Side-chain edits in a nanobody against a CesT family protein

The target was a Tir chaperone protein (CesT) family protein from Janthinobacterium, possibly a single domain of it.

Target sequence: MTVLVHTHPLVRQLENDLLPLFRAALPQLAASAPQVLASVFAFSSGTASAFQDYHFGISCLLGEMPDDQPEEVALLVSITGLDASALLSAKVVWGQPSGRVETQAELPAADLPALHAALPGLLAALRTAAQRGQPGV

Starting nanobody, numbered sequentially along the chain: QVQLVESGGGLVQAGGSLRLSCGASGTTPGINIMGWYRQASGKQRELVASISYFRVTVYADSVKGRFTISRDNAKNTVYLQMNSLKPEDTAVYYCKARQKIGGTSTDYWGQGTQVTVSS

In silico complex, binder last:
Amino acid sequence: MTVLVHTHPLVRQLENDLLPLFRAALPQLAASAPQVLASVFAFSSGTASAFQDYHFGISCLLGEMPDDQPEEVALLVSITGLDASALLSAKVVWGQPSGRVETQAELPAADLPALHAALPGLLAALRTAAQRGQPGV
Amino acid sequence: QVQLVESGGGLVQAGGSLRLSCGASGTTPGINIMGWYRQASGKQRELVASISYFRVTVYADSVKGRFTISRDNAKNTVYLQMNSLKPEDTAVYYCKARQKIGGTSTDYWGQGTQVTVSS
């Protein structure tokens, strides 16, 4: 059974809680280094399974589109297993093809208080990664 | 290699809408930036809209507020919703995908789809 992602109670609560915080962080992220374009995003993803995962967060594009080949680093909040025991994760991660994780928090059973506690550190890590301009070692 | 196939072009009256799709097939891991360009007869190809892996978007000024780019990363597909079409939007629309593998970037282009907006 496929659950409509945007109607799931956890998705709605996370959007209500977090999107305003991410929008409020945009000016500081955009100012973190030259040529940073910061933006809030959300999307569903499906792989080889019938389940949908939900992803949202805030990204820093480090350079100009489309003519540059900019690196992109994001604070990515992911909800997997929406039709079962949802797993909530939050990480600072680089875009394709690297996919390198700067830092993460695993938040089983939709532990929203733990997510809120982790957010300041994750946002700081995103700012630091954007200032550095490339994946860490 | 990556192959791009556009669909959804056609003839539409001014004020109408079209939705373009472009699917990538082949060795698609590493596609990070996708976008739409257009070329009107006798003109240079111009950016219409582009979208990053995490959905950062850029639009040409002439289409802001009327066109919306979106993507489905699982399907490696990019979409362009075109509303309030004008005769000036008449062009061949090309899909572009940029793939980055091992530090090397390669741009792929579709064959193009014609959009004609009649007055």
């Amino acid at each position: 059974m496929t659950v409509l992602v945007h109607t799931h109670p956890l998705v709605r609560q996370l959007e209500n809680d977090l999107l305003p915080l991410f929008r409020a962080a945009l000016p500081q992220l955009a100012a973190s280094a030259p040529q940073v374009l910061a933006s809030v995003f959300a999307f569903s993803s499906g792989t080889a399974s019938a389940f949908q995962d939900y992803h949202f967060g805030i990204s820093c594009l480090l350079g100009e589109m489309p003519d540059d080949q900019p690196e992109e680093v994001a604070l990515l909040v992911s909800i997997t297993g929406l039709d079962a025991s949802a797993l909530l994760s939050a990480k600072v991660v680089w875009g394709q093809p690297s996919g390198r994780v700067e830092t993460q928090a695993e938040l089983p059973a939709a532990d929203l208080p733990a997510l809120h506690a982790a957010l300041p550190g994750l946002l700081a890590a995103l700012r630091t990664a954007a200032q550095r301009g490339q994946p860490g070692v | 290699q990556v192959q791009l196939v556009e669909s959804g072009g056609g003839l539409v009256q001014a004020g109408g809408s079209l939705r373009l799709s472009c699917g990538a097939s082949g060795t698609t891991p590493g596609i990070n930036i996708m976008g739409w360009y257009r070329q009107a007869s006798g003109k240079q190809r111009e950016l219409v809209a582009s979208i990053s892996y995490f959905r950062v978007t850029v639009y040409a000024d002439s289409v802001k507020g009327r066109f919306t780019i979106s993507r489905d990363n699982a399907k490696n597909t990019v979409y362009l919703q075109m509303n309030s079409l004008k005769p000036e939007d008449t062009a061949v629309y090309y899909c572009k995908a940029r793939q980055k593998i091992g530090g090397t970037s390669t741009d792929y282009w579709g064959q193009g789809t014609q959009v004609t907006v009649s007055s």

Every structure and binding effect described here was predicted by computer, and none was measured.

The first variant carried S52G, in the binder's CDR2, where the serine had hydrogen-bonded to the target's E72. The edit was predicted to leave the stability of the complex about unchanged. Glycine only grazed E72, while the binder's F54 and V56 gained contacts with the target's L76 and S59, which may have offset the lost bond. The starting design remained the parent sequence.

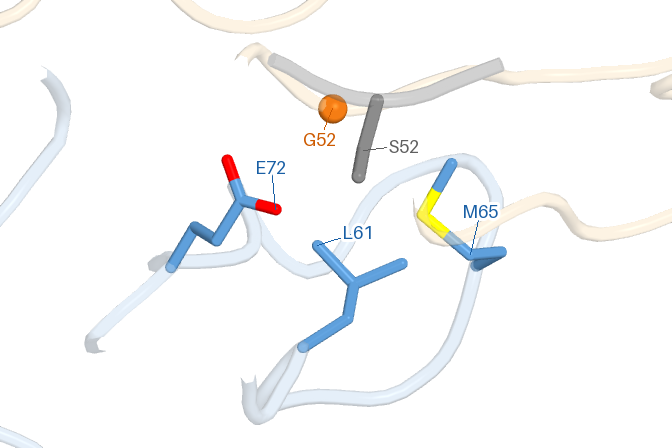
S52G near the target's L61, M65 and E72, with the old side chain in gray, the new one in orange and target residues in blue. Throughout, dashed lines are the polar contacts of just the one model drawn; the discussion ignores those that don't recur across predictions.

F54Q replaced a CDR2 ring that lay against the target's F41, S59, E72, A74 and G95 and bonded to E72 through its backbone. The predicted call was worse. The variant could not be placed reliably on the target. A flexible, polar amide was probably a poor substitute for a ring on this partly hydrophobic strand surface.

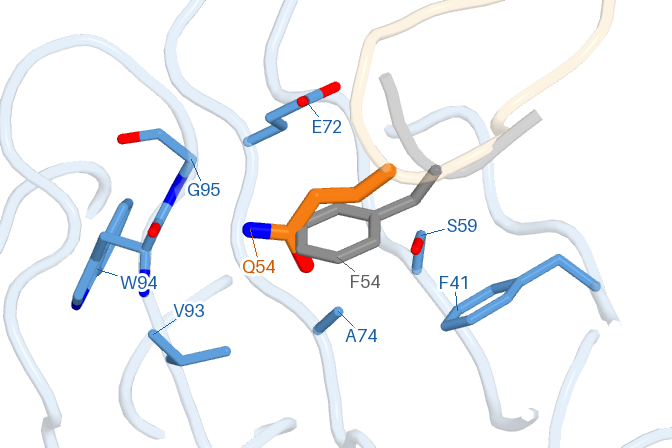
F54Q with the target's F41, S59, E72, A74 and G95.

S50E+S52N changed two CDR2 serines: S50 brushed the target's M65 and P66, and S52 bonded to E72. Carrying both edits, the binder was predicted to be far weaker than the parent sequence. No dependable binding arrangement emerged. Crowding or added negative charge near an acidic loop could have been responsible, but the two edits were not separated.

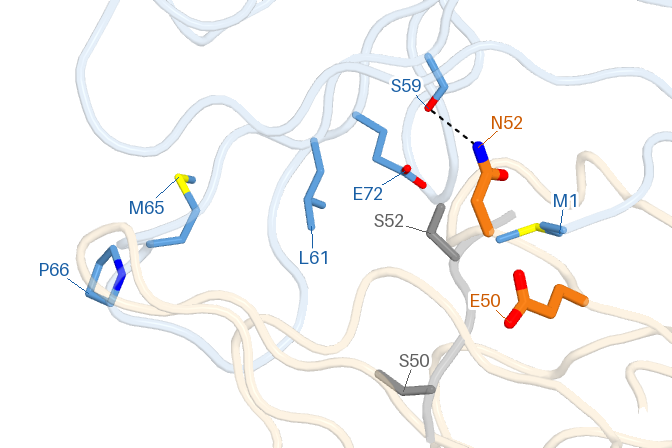
S50E+S52N with the target's L61, M65, P66 and E72.

V58I lengthened a CDR2 side chain that rested on the target's M65. With it in place, predicted binding rose. Isoleucine met the target's L37 and L61 instead, and the binder's F54 gained a contact with F43, though it lost its backbone bond to E72. The extra carbon plausibly helped cover the two hydrophobic leucines. This variant became the parent sequence.

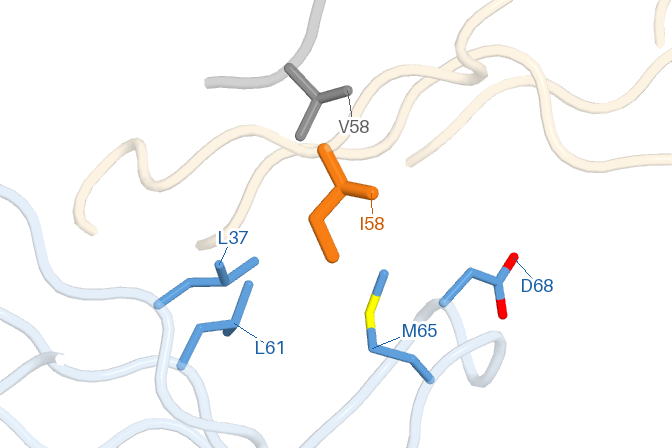
V58I with the target's L37, L61 and M65.

S52V exchanged the hydroxyl that bonded to the target's E72 for a branched hydrocarbon. The edit was predicted to destabilize the complex greatly, and the model found no trustworthy placement for the binder. Since glycine had been tolerated without that bond, added bulk beside the glutamate was the likelier cause.

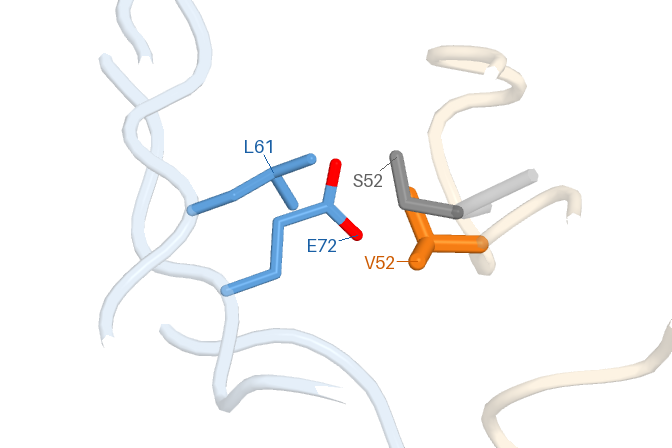
S52V with the target's L61 and E72.

I33Y+S52W introduced two aromatic rings. In CDR1, I33 had touched the target's Q69 and P70, while S52 bonded to E72. The predicted call was far worse. The binder shifted, Y33 made no lasting contact, and W52 leaned on the target's L61 and P70. The binder's F54 lost F43 and Q96, suggesting that one or both rings displaced CDR2.

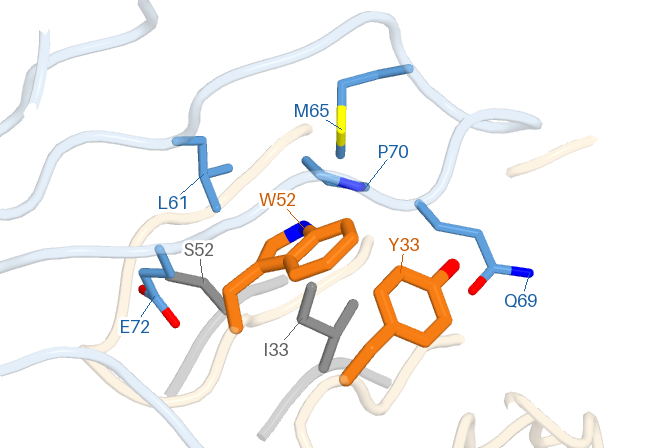
I33Y+S52W with the target's L61, Q69, P70 and E72.

Y53V+I58A shrank two CDR2 residues. Y53 had contacted the target's F43, Q96 and P97 and made a backbone bond to E72, while I58 covered L37 and L61. Carrying these edits, the binder was probably weaker than the parent sequence. V53 kept only Q96 and the backbone bond, A58 merely skimmed M65, and the binder moved. Lost hydrophobic coverage was a reasonable explanation, although neither edit could be blamed individually.

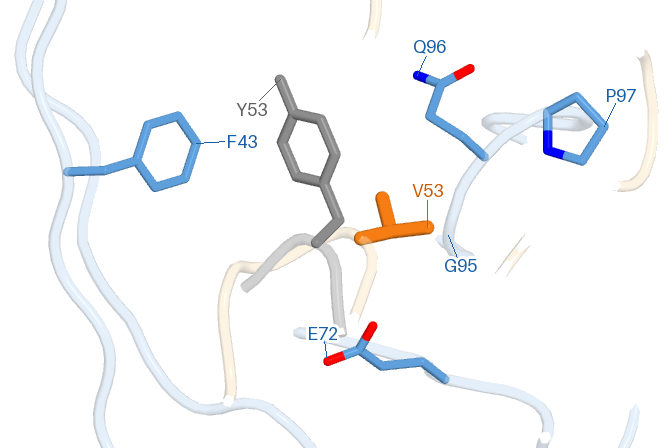
Y53V with the target's F43, E72, Q96 and P97.

G30N+I33K altered CDR1, where G30 lay just within reach of the target's Q96 and I33 touched Q69 and P70. With the pair in place, predicted binding rose. N30 only brushed the target's Q96 and S98, but K33 formed salt bridges with E64 and E71. The binder repositioned, its R98 bridging the same glutamates, its K100 giving up a bridge to E71, and its N32 bonding to Q96. Charge complementarity with the acidic loop was the likely benefit, though neither edit was tested alone. Both entered the parent sequence.

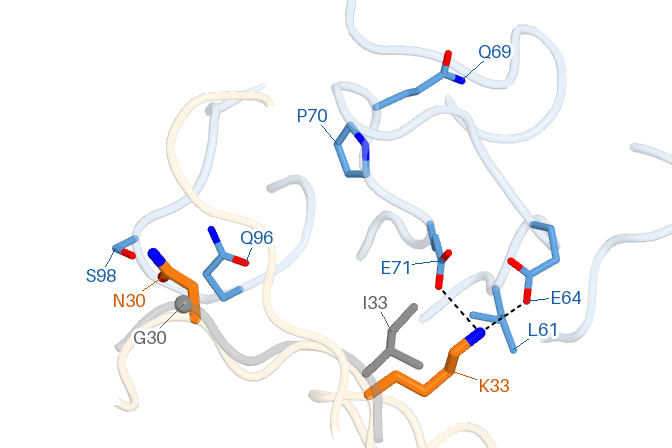
G30N+I33K with the target's E64, E71, Q96 and S98.

R55M removed a positive charge from a CDR2 residue lying against the target's F43. The complex was predicted to be about as stable as before. Methionine touched both F41 and F43, so the position seemed to need a long side chain to lie against the rings more than it needed a charge. The parent sequence kept arginine.

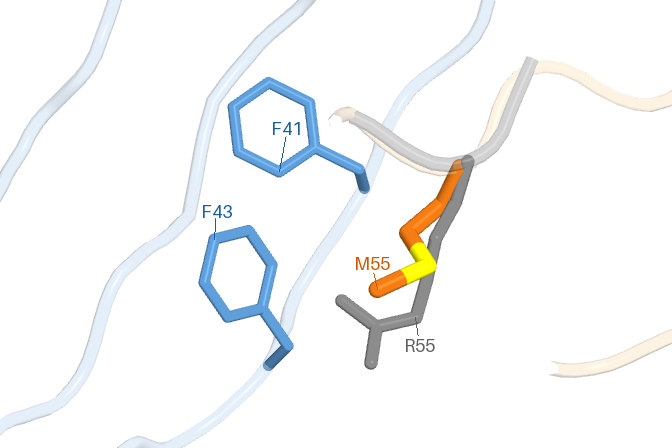
R55M with the target's F41 and F43.

I58V restored the original valine where isoleucine contacted the target's L37 and L61. The predicted call was no difference. Valine hardly reached either leucine, so the earlier advantage of isoleucine apparently depended on context and may have faded once the binder repositioned. I58 was retained.

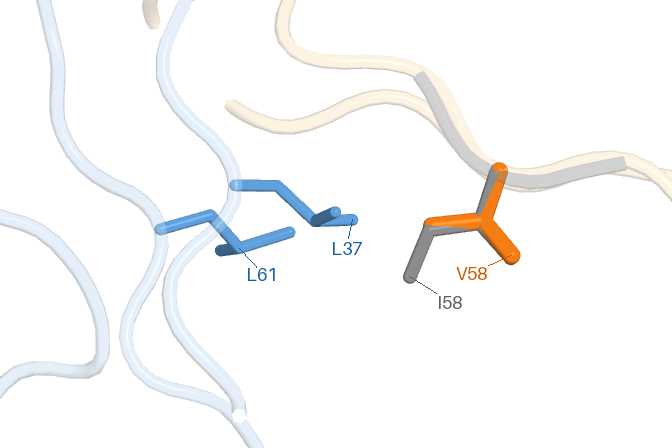
I58V with the target's L37 and L61.

F54W enlarged the CDR2 ring, which by then contacted the target's F41, F43, S59, E72, A74, L76, Q96 and P97. Carrying tryptophan, the binder was predicted to be far weaker than the parent sequence. W54 kept those neighbors and bonded to the backbone of G95, but the backbone bond to E72 disappeared, and the binder's N32, V56 and I58 each lost a contact. The larger ring may have fitted only at the expense of the surrounding interface.

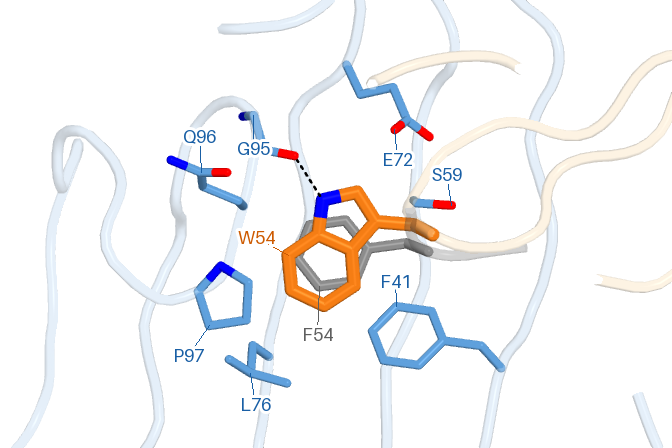
F54W with the target's F41, E72, L76, G95 and Q96.

S52F+Y53N changed adjacent CDR2 residues. S52 had bonded to the target's E72, and Y53 had lain against Q96 and P97 with a backbone bond to E72. With these edits in place, predicted binding fell. F52 touched L61 and E72, while N53 added a bond to the backbone of G95 but lost P97. The binder's F54 and V56 lost F43 and L37, respectively. Bulk at position 52 may again have contributed, though the missing tyrosine ring could also have mattered.

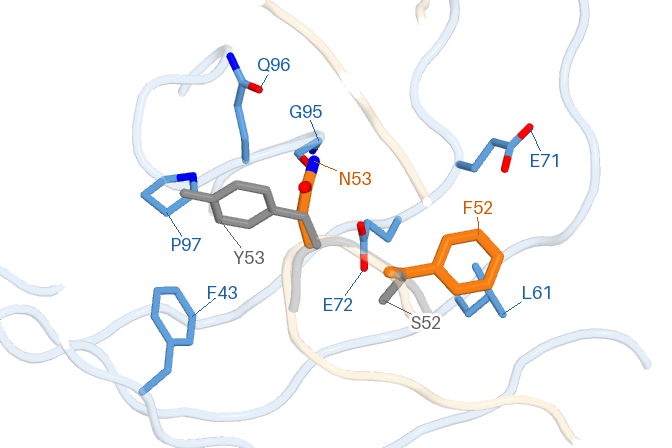
S52F+Y53N with the target's L61, E72, G95, Q96 and P97.

R98E reversed the charge of a CDR3 residue that formed salt bridges with the target's E64 and E71. The edit was predicted to destabilize the complex severely, and no credible bound structure was obtained. A carboxylate facing two glutamates would be expected to turn attraction into repulsion.

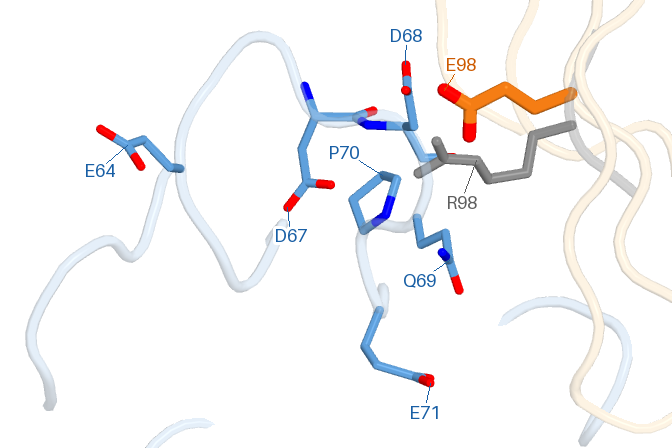
R98E with the target's E64, D67, D68 and E71.

K100R kept the charge of a CDR3 lysine that touched the target's E71 and hydrogen-bonded to the backbone of P66, D67 and Q69. The predicted call was worse. Arginine bonded to the backbone of D67, D68 and Q69, while the binder's N32 and Y53 lost their bonds to Q96 and E72. The compact tip of lysine perhaps suited this loop better than a broad, flat guanidinium group.

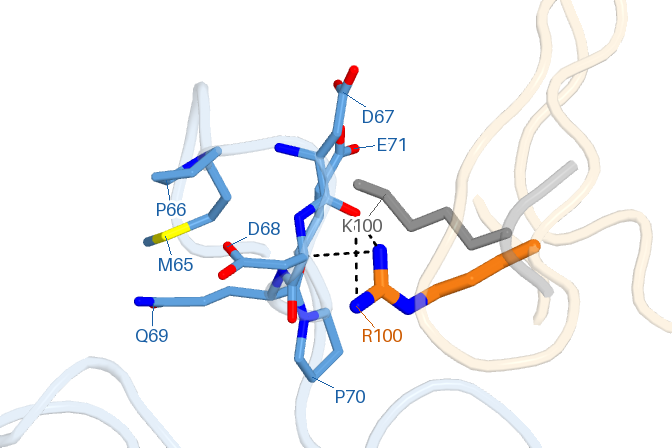
K100R with the target's P66, D67, D68, Q69 and E71.

P29E replaced a CDR1 proline that had no persistent contact with the target. Carrying it, the binder was probably stronger than the parent sequence. Glutamate made no persistent contact either, so the contacts did not explain the gain. Removing proline may have altered the loop's shape or flexibility. The edit was carried into the parent sequence.

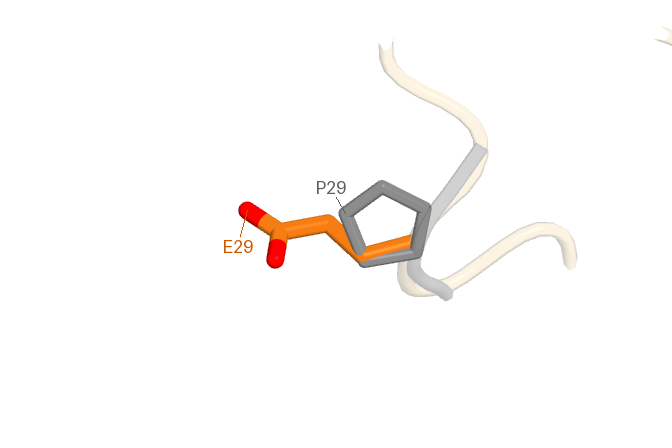
P29E, with no target residue close enough to be drawn.

K100R was then tried in this background, where the lysine touched the target's E71 and bonded to the backbone of P66 and Q69. With arginine in place, predicted binding fell. This time R100 held no stable contact, and the binder's S105 lost its contact with D67. The two tests together suggested that positive charge alone was not sufficient here.

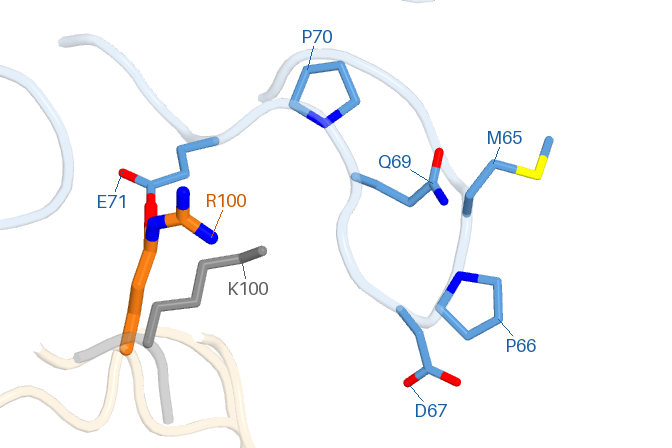
K100R with the target's P66, D67, Q69 and E71.

F54I put a branched aliphatic group in place of the ring spanning the target's F41, F43, A74, L76 and their neighbors. The edit was predicted to destabilize the complex greatly, and the binder's position became uncertain. Taken with glutamine and tryptophan, this suggested that the site selected for the size and flat shape of phenylalanine as well as its hydrophobicity.

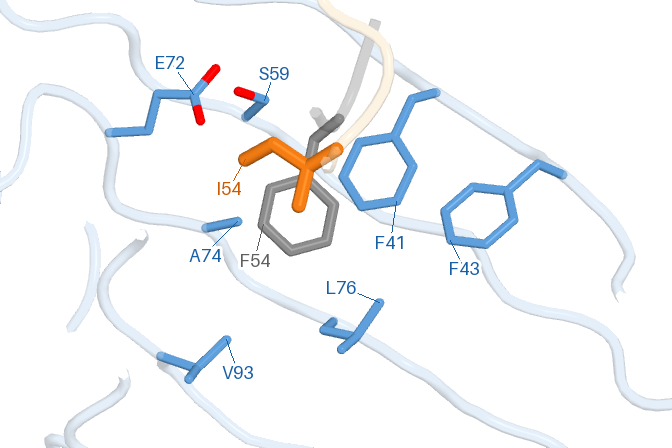
F54I with the target's F41, F43, A74 and L76.

The best design overall carried P29E+G30N+I33K+V58I. It was predicted to bind far better than the starting nanobody, with moderate confidence in the modelled interface.

Final sequence: QVQLVESGGGLVQAGGSLRLSCGASGTTENINKMGWYRQASGKQRELVASISYFRVTIYADSVKGRFTISRDNAKNTVYLQMNSLKPEDTAVYYCKARQKIGGTSTDYWGQGTQVTVSS

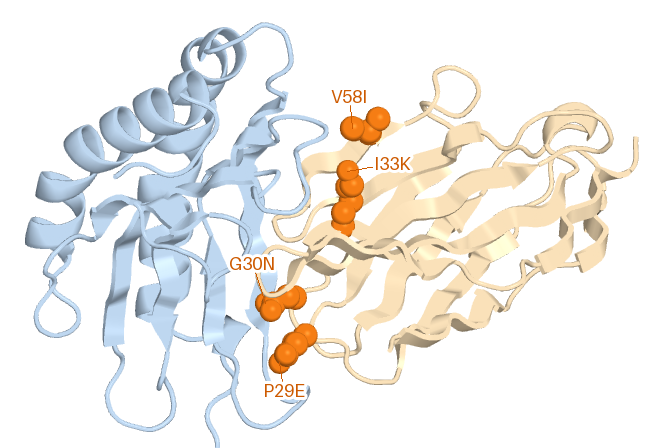
The whole final complex, with the target in pale blue, the binder in pale orange and side chains that differ from the start as orange spheres.

The predictions favored a binder that engaged two kinds of surface on this target. On the strands, CDR2 supplied the close fit: phenylalanine at position 54 against the target's F41, F43, A74 and L76, and aliphatic residues at 56 and 58 over L37 and L61. Position 52 needed to stay small beside the target's E72, with serine or glycine, while 55 accepted arginine or methionine. The binder's Y53 lay against the target's Q96 and P97, and N30 bonded to Q96 in the final model.

At the acidic loop from E64 to E71, the predictions favored positive side chains: the binder's K33 and R98 for salt bridges, and lysine at 100 for bonds to the backbone. Away from the contacts, they preferred glutamate to proline at 29. They disfavored larger residues at 52, every tested replacement of F54, negative charge at 98, arginine at 100, and shrinking 53 and 58 together.